Engineer: What surface of the target does this binder cover?

Analyst: It covers an exposed strand and the neighbouring helices of a DUF370 domain-containing protein from Bacillaceae. The 90-residue minibinder pairs a strand of its own with the target's. All structures and binding changes here are computational predictions, not observations.

Engineer: The target sequence is: MFIHIGDDHVIQSKDVVAIIDHSLMTSSSIIEEMIFNQRKNRRVVETEEDHVKAIVITNDYIYFSPLSVFTLKKRANMKTTLNKLEDFSEESGG

The starting binder, our first template, is: MSEKRKKIIERLREVVAKGQKLFKERGFEIDFFAEDPEDLVKKLAKLKKLIPKPKGVPEEAFFNASSDPKELPKYYFEAIFKLVEEAEKQ

The two are predicted to dock like this:
């Protein structure tokens, strides 16, 4: 399944690791340092930073998105089994 | 999957969920996505390689620092990554 994350970027839902609020990047030193390091490694796909609402971390790249975490979560929710970790899988082993 | 690994993965899911709730109560969204428990470990192991290890953070600090949303990410990721490391050894 593919998820549109804005600015003509499309990613596979199975590749999504985490979606975090952009404000954590500007308020958290470890997130800021992660982004700085990944830019040096050419693993950040940036768009218009002035309009960034969310950071989408995938298996290979980090994407800046103009869409909110809420919007992206709804799009990613179409096919994931762990959207809400409080609502675990249908069956636990005996 | 070994019983030790299964237990570690269950603790990992609990820590992730608790942290998401704490972040949300403080006005921050952070969400993790996985197709199954093994996929969760695999994806968080990749995240562990990306996020710098917090310096000089005591293990109990995750709960003690929860009142400051700017400090919470350090302690949250430290707790998660310790469990990931334990799972990787199994």
């Amino acid at each position: 399944m593919f998820i549109h994350i804005g600015d003509d970027h499309v990613i596979q839902s199975k590749d999504v690791v985490a979606i975090i609020d952009h404000s954590l990047m500007t308020s958290s030193s470890i997130i800021e340092e992660m982004i700085f390091n990944q830019r040096k490694n050419r693993r950040v796909v940036e768009t218009e930073e002035d309009h960034v609402k969310a950071i989408v971390i995938t298996n290979d790249y980090i994407y800046f998105s103009p869409l909110s975490v809420f919007t992206l979560k709804k799009r990613a929710n179409m096919k994931t089994t762990l959207n809400k970790l409080e609502d675990f899988s249908e069956e636990s082993g005996g | 999957m070994s019983e030790k690994r299964k237990k570690i993965i269950e603790r990992l899911r609990e820590v992730v969920a608790k942290g998401q709730k704490l972040f949300k109560e403080r006005g921050f969204e952070i969400d993790f996505f996985a197709e199954d428990p093994e996929d969760l470990v695999k994806k968080l192991a990749k995240l562990k390689k990306l996020i710098p290890k917090p310096k000089g953070v005591p293990e109990e600090a995750f709960f003690n620092a929860s009142s400051d949303p700017k400090e919470l990410p350090k302690y949250y990721f430290e707790a998660i990554f310790k469990l990931v490391e334990e799972a990787e050894k199994q």

The template is always the best design so far. What happens in the first round, with binder Lys43 to Met?

Analyst: Lys43, in the second helix, hydrogen-bonds to the backbone of target Lys14 and Val16 and rests against Val17. With Met, predicted affinity decreases. Met touches target Val16 and Val17 but cannot make those bonds, which probably explains the loss. The pose also shifts, and binder Phe33 loses its backbone bond to target Val17.

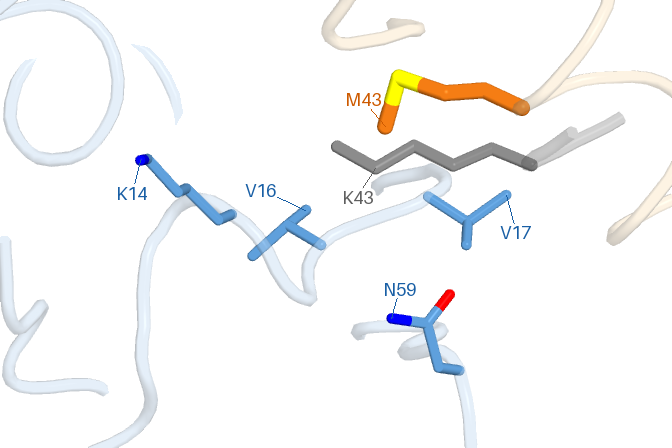
Lys43 to Met, with the old side chain gray, the new one orange, and target Lys14, Val16 and Val17 blue. Each close-up shows one of several predicted models, with close polar atoms joined by dashes; the discussion ignores those that don't recur across predictions.

Engineer: What about Pro73 to Tyr, in the binder's fourth helix?

Analyst: Pro73 lies against target Ser28. The substitution is predicted to be tolerated, without gain. Tyr keeps that contact and reaches target Leu24, apparently to little effect, so the template stays.

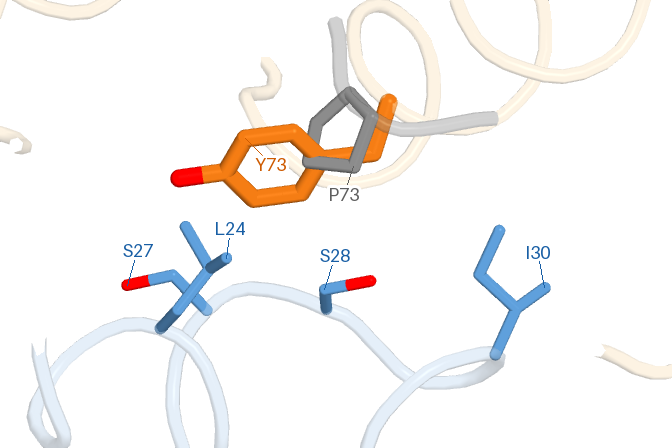
Pro73 to Tyr, with target Leu24 and Ser28.

Engineer: And Ala34 to Thr together with Leu47 to Lys?

Analyst: Ala34, in a loop, grazes target Thr81, while Leu47, in the second helix, sits against target Ile57. The calculation strongly disfavors the pair. No reliable binding pose emerges. A charge at a hydrophobic contact is a plausible cause, though this round does not separate the two substitutions.

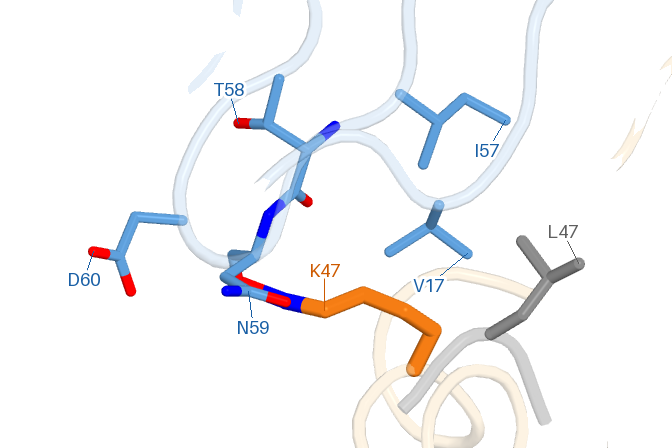
Leu47 to Lys, with target Val17, Ile57 and Asn59.

Engineer: How does Glu35 to Val with Lys43 to Glu fare?

Analyst: Loop residue Glu35 only brushes target Lys14 and Thr81, whereas Lys43 bonds to the target backbone. This variant is predicted to bind more weakly. Val35 finds no stable partner, and Glu43 scarcely reaches target Val16 and Val17. A carboxylate cannot donate lysine's hydrogen bonds, which may contribute.

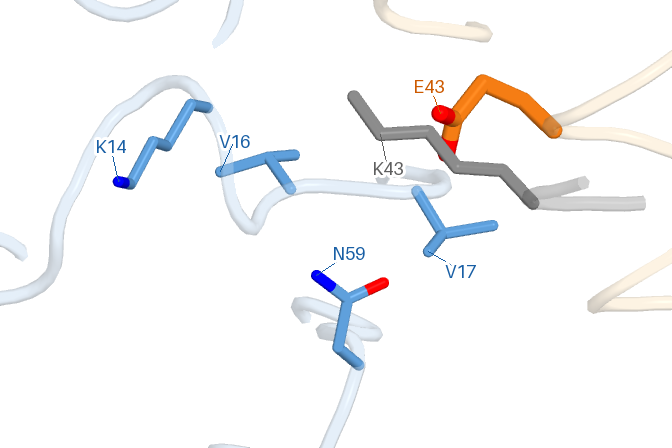
Lys43 to Glu, with target Lys14, Val16 and Val17.

Engineer: What does Ile51 to Val do?

Analyst: Ile51, in a binder loop, contacts target Ile30 and Met34. Predicted affinity is essentially unchanged. The shorter Val loses target Met34, but binder Pro52 now also meets target Ile30, perhaps compensating.

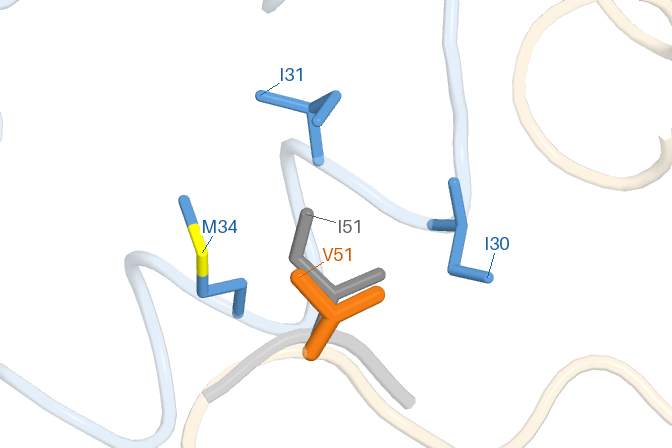
Ile51 to Val, with target Ile30, Ile31 and Met34.

Engineer: What about Lys43 to Arg?

Analyst: The lysine's amine serves the backbone of both target Lys14 and Val16. With Arg, the modelled interface deteriorates. Only the bond to target Val16 survives, and binder Phe33 loses its pairing with target Val17. Positive charge alone seems insufficient, so lysine's shape probably matters too.

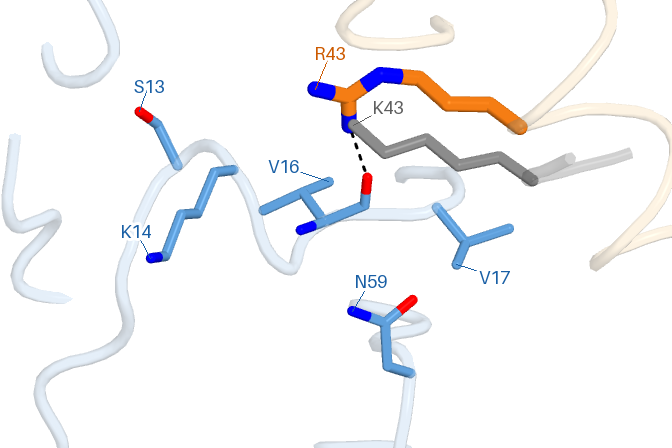
Lys43 to Arg, with target Lys14, Val16 and Val17.

Engineer: And Leu47 to Glu?

Analyst: This replaces the leucine that meets target Ile57, and it is predicted to be severely damaging. The binder can no longer be placed with confidence. As nothing else changes, the result suggests that this spot needs a nonpolar side chain and cannot pay the cost of burying a charge.

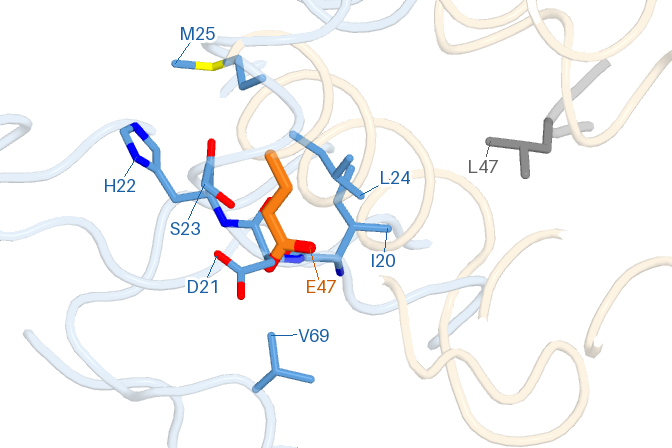
Leu47 to Glu, with the variant laid onto the earlier design's pose and target Ile20, Asp21 and Leu24 drawn.

Engineer: What comes of Lys70 to Asn with Pro73 to Val?

Analyst: Both sit in the fourth helix, where Lys70 skims target Ser27 and Ser28, and Pro73 leans on that same Ser28. Predicted affinity increases, and this design becomes the template. Asn70 makes a backbone-to-backbone bond with target Ser27 and hydrogen-bonds to target Ser29, including its backbone. Val73 touches target Ser28, Ile30 and Ile31. Matching polar groups to serines and a nonpolar group to isoleucines plausibly helps, but neither substitution can take the credit alone.

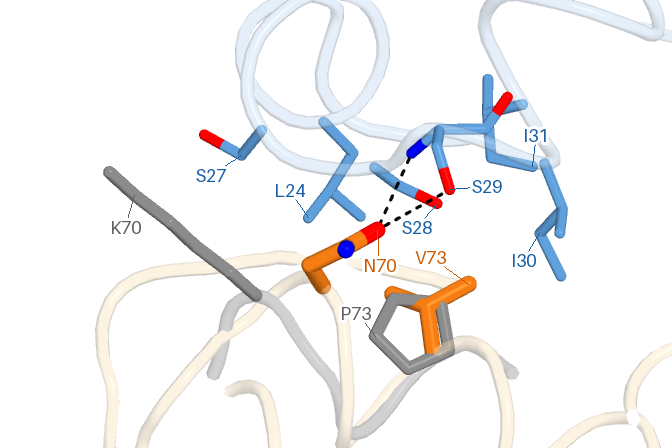
Lys70 to Asn and Pro73 to Val, with target Ser27, Ser28, Ser29, Ile30 and Ile31.

Engineer: How about Glu29 to Ser, on the binder's strand?

Analyst: In this template, Glu29 bonds through its backbone to target Asp21, touches target Val69 and forms a salt bridge with target Lys73. The modelled interface improves, so Ser29 joins the template. Ser keeps only the backbone pairing with target Asp21. Nearby, binder Phe28 gains contact with target Asp21, and binder Phe33 with target Ala76. The smaller residue may let the strand settle better, outweighing the lost salt bridge.

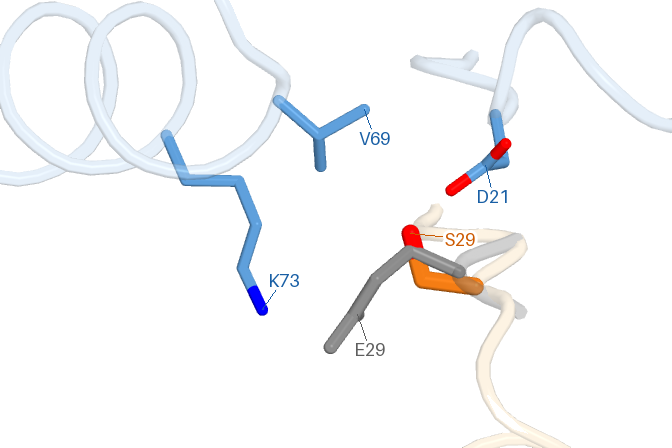
Glu29 to Ser, with target Asp21, Val69 and Lys73.

Engineer: What does Pro37 to Ala change?

Analyst: Pro37, in the second helix, has no persistent contact with the target. The calculation is indifferent to the substitution, and it is not kept. Ala meets target Phe88, and binder Arg13 meets target Leu85, but these contacts near the target's C-terminus seem to add little.

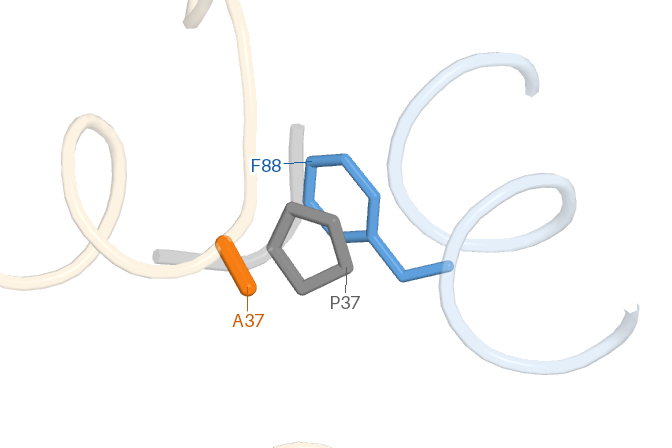
Pro37 to Ala, with target Phe88.

Engineer: And Phe32 to Glu?

Analyst: Phe32, on the binder's strand, covers target Ala18. Predicted affinity stays about level, leaving the template as it is. Glu gives up that contact, while its backbone bonds to target Thr81. The loss and gain may offset each other.

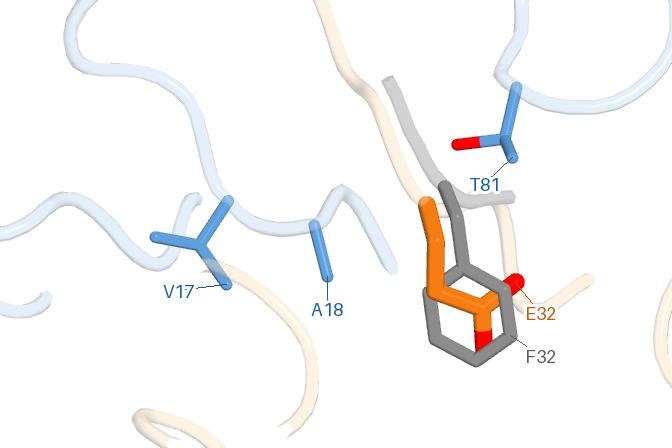
Phe32 to Glu, with target Val17, Ala18 and Thr81.

Engineer: What happens with Glu35 to Arg plus Leu47 to His?

Analyst: Glu35 lightly touches target Lys14, and Leu47 now nestles against target Val17 and Ile57. The pair is predicted to bind far more weakly. Arg35 has no lasting contact. His47 keeps target Val17 and bonds to the backbone of target Asn59, but leaves Ile57. Losing that hydrophobic contact would fit the earlier Leu47 results, although Arg35 may share the blame.

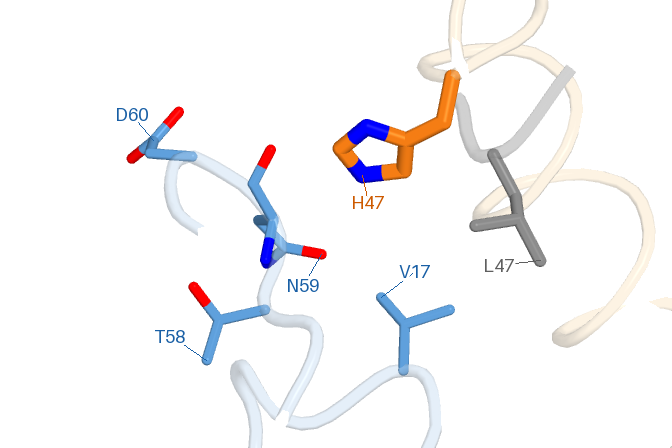
Leu47 to His, with the old binder laid onto the new pose and target Val17 and Asn59 drawn.

Engineer: What about Glu35 to Asp?

Analyst: Glu35 has just its glancing contact with target Lys14. The substitution is predicted to be neutral and is not carried forward. Asp preserves both the charge and that faint contact, which is probably why little changes.

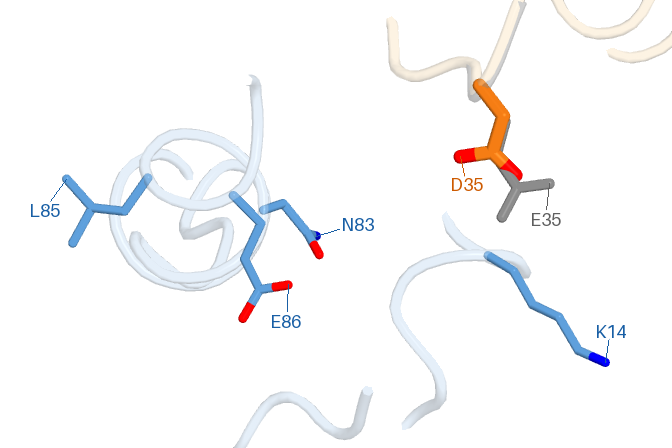
Glu35 to Asp, with target Lys14, Asn83, Leu85 and Glu86.

Engineer: And Ala34 to Leu?

Analyst: In the current template, this loop alanine has no regular partner on the target. Leu is disfavored by the calculation. It reaches target Thr81, Lys84 and Leu85, and the binder's first helix gains contacts in that region too. However, binder Lys43 loses its bond to target Lys14. The added bulk may win peripheral contacts at the expense of a more valuable one.

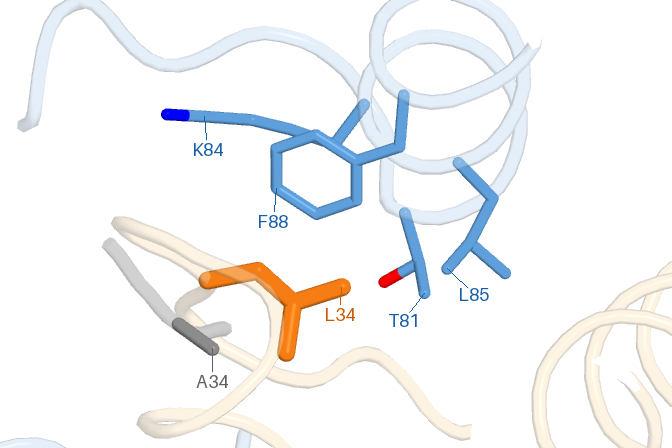
Ala34 to Leu, with target Thr81, Lys84 and Leu85.

Engineer: How does Phe28 to Ile with Lys43 to Glu turn out?

Analyst: Phe28, in the loop before the binder's strand, lies against target Asp21 and Leu24, while Lys43 holds the backbone of target Lys14 and Val16. Predicted affinity decreases sharply. Ile28 retains only target Leu24, Glu43 makes neither hydrogen bond, and binder Asn70 loses its backbone bond to target Ser27. Weakening several sites at once may explain the size of the drop.

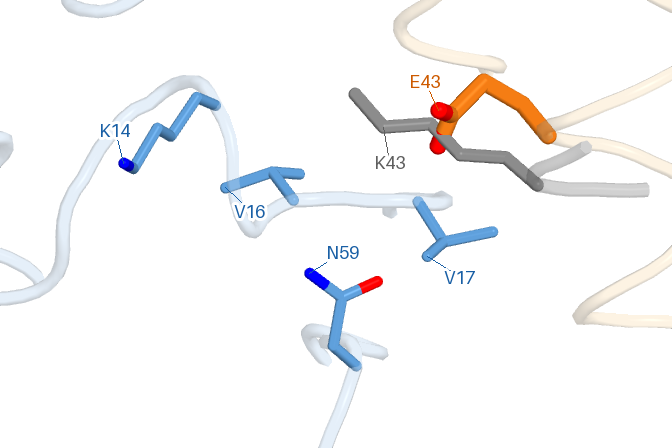
Lys43 to Glu, with target Lys14, Val16, Val17 and Asn59.

Engineer: What about Arg13 to Pro?

Analyst: Arg13, in the binder's first helix, does not consistently touch the target. The substitution is predicted to be damaging. Pro contacts target Phe88, and binder Phe33 loses target Ala76. Those contacts hardly explain the result, but proline lacks a backbone amide hydrogen and may distort the helix.

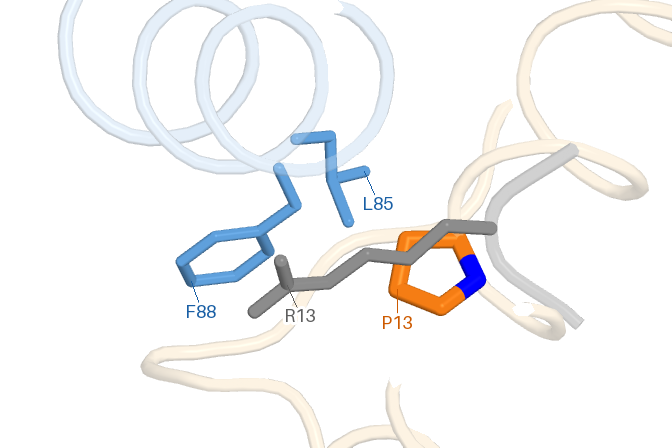
Arg13 to Pro, with the old binder laid onto the new pose and target Leu85 and Phe88 drawn.

Engineer: And Pro37 to Met with Ile51 to Phe?

Analyst: Pro37 lacks a stable partner, and Ile51 rests on target Ile30 and Met34. The modelled interface is about as good as before, so the template stands. Met37 grazes target Leu85, and Phe51 adds target Ile31, but binder Pro52 loses target Ile30 and Met34. The larger ring appears mostly to redistribute the packing.

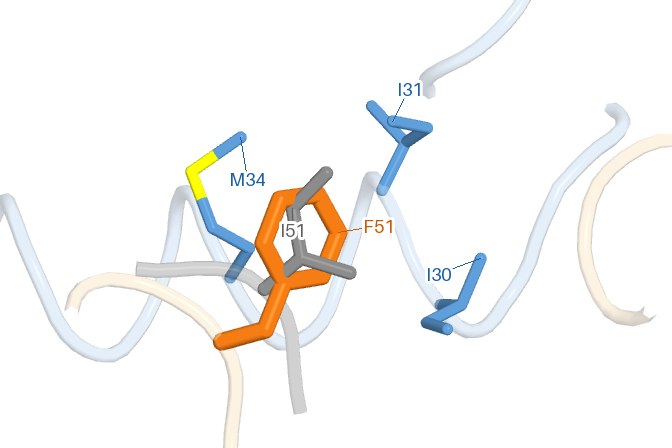
Ile51 to Phe, with target Ile30, Ile31 and Met34.

Engineer: What does Glu35 to Ser with Lys43 to Tyr give?

Analyst: Glu35 sits at the fringe of target Lys14, whose backbone Lys43 bonds to along with that of target Val16. The modelled interface deteriorates greatly. Ser35 keeps no dependable contact, and Tyr43 only leans on target Val17. The missing hydrogen bonds are again a likely cause, though the two substitutions are not separated.

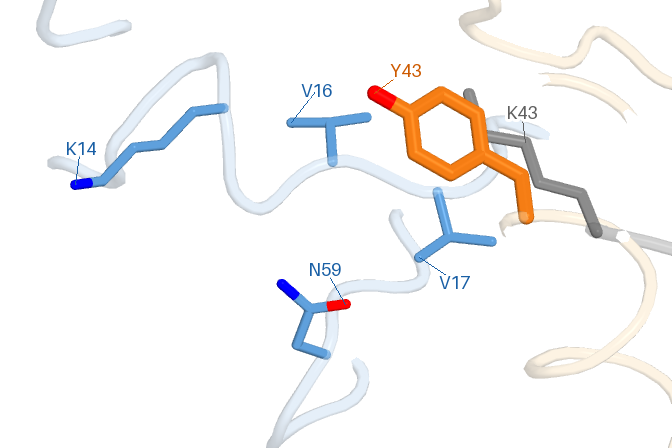
Lys43 to Tyr, with target Lys14, Val16 and Val17.

Engineer: Which design is best overall?

Analyst: The template carrying Glu29 to Ser, Lys70 to Asn and Pro73 to Val. It is predicted to bind far more tightly than the starting design, with a confidently modelled interface. Its sequence is: MSEKRKKIIERLREVVAKGQKLFKERGFSIDFFAEDPEDLVKKLAKLKKLIPKPKGVPEEAFFNASSDPNELVKYYFEAIFKLVEEAEKQ

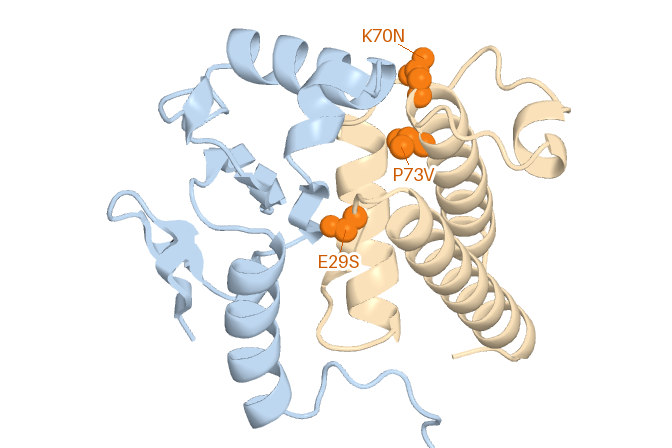
The final complex, with the target pale blue, the binder pale orange, and the substituted Ser29, Asn70 and Val73 side chains as orange spheres.

Engineer: So what does this target want from a binder?

Analyst: The predictions favor a paired strand, with binder Ser29, Asp31 and Phe33 bonding to the backbone of target Asp21, Ile19 and Val17, and with the small Ser preferred over Glu at position 29. Beside it, they favor binder Lys43 for donating hydrogen bonds to the backbone of target Lys14 and Val16, and hydrophobic Leu47 against target Val17 and Ile57.

They also favor polar Asn70 and nonpolar Val73 as a pair, facing the target's serines and its Leu24 and Ile30. Binder position 51 accepts hydrophobic side chains of several sizes against target Ile30.

The calculation disfavors every variant that replaces Lys43, even with Arg, or puts a charged or polar residue at binder position 47. It also disfavors proline at binder position 13 and the bulkier Leu at 34. Extra contacts near the target's C-terminus bring no predicted gain in these rounds.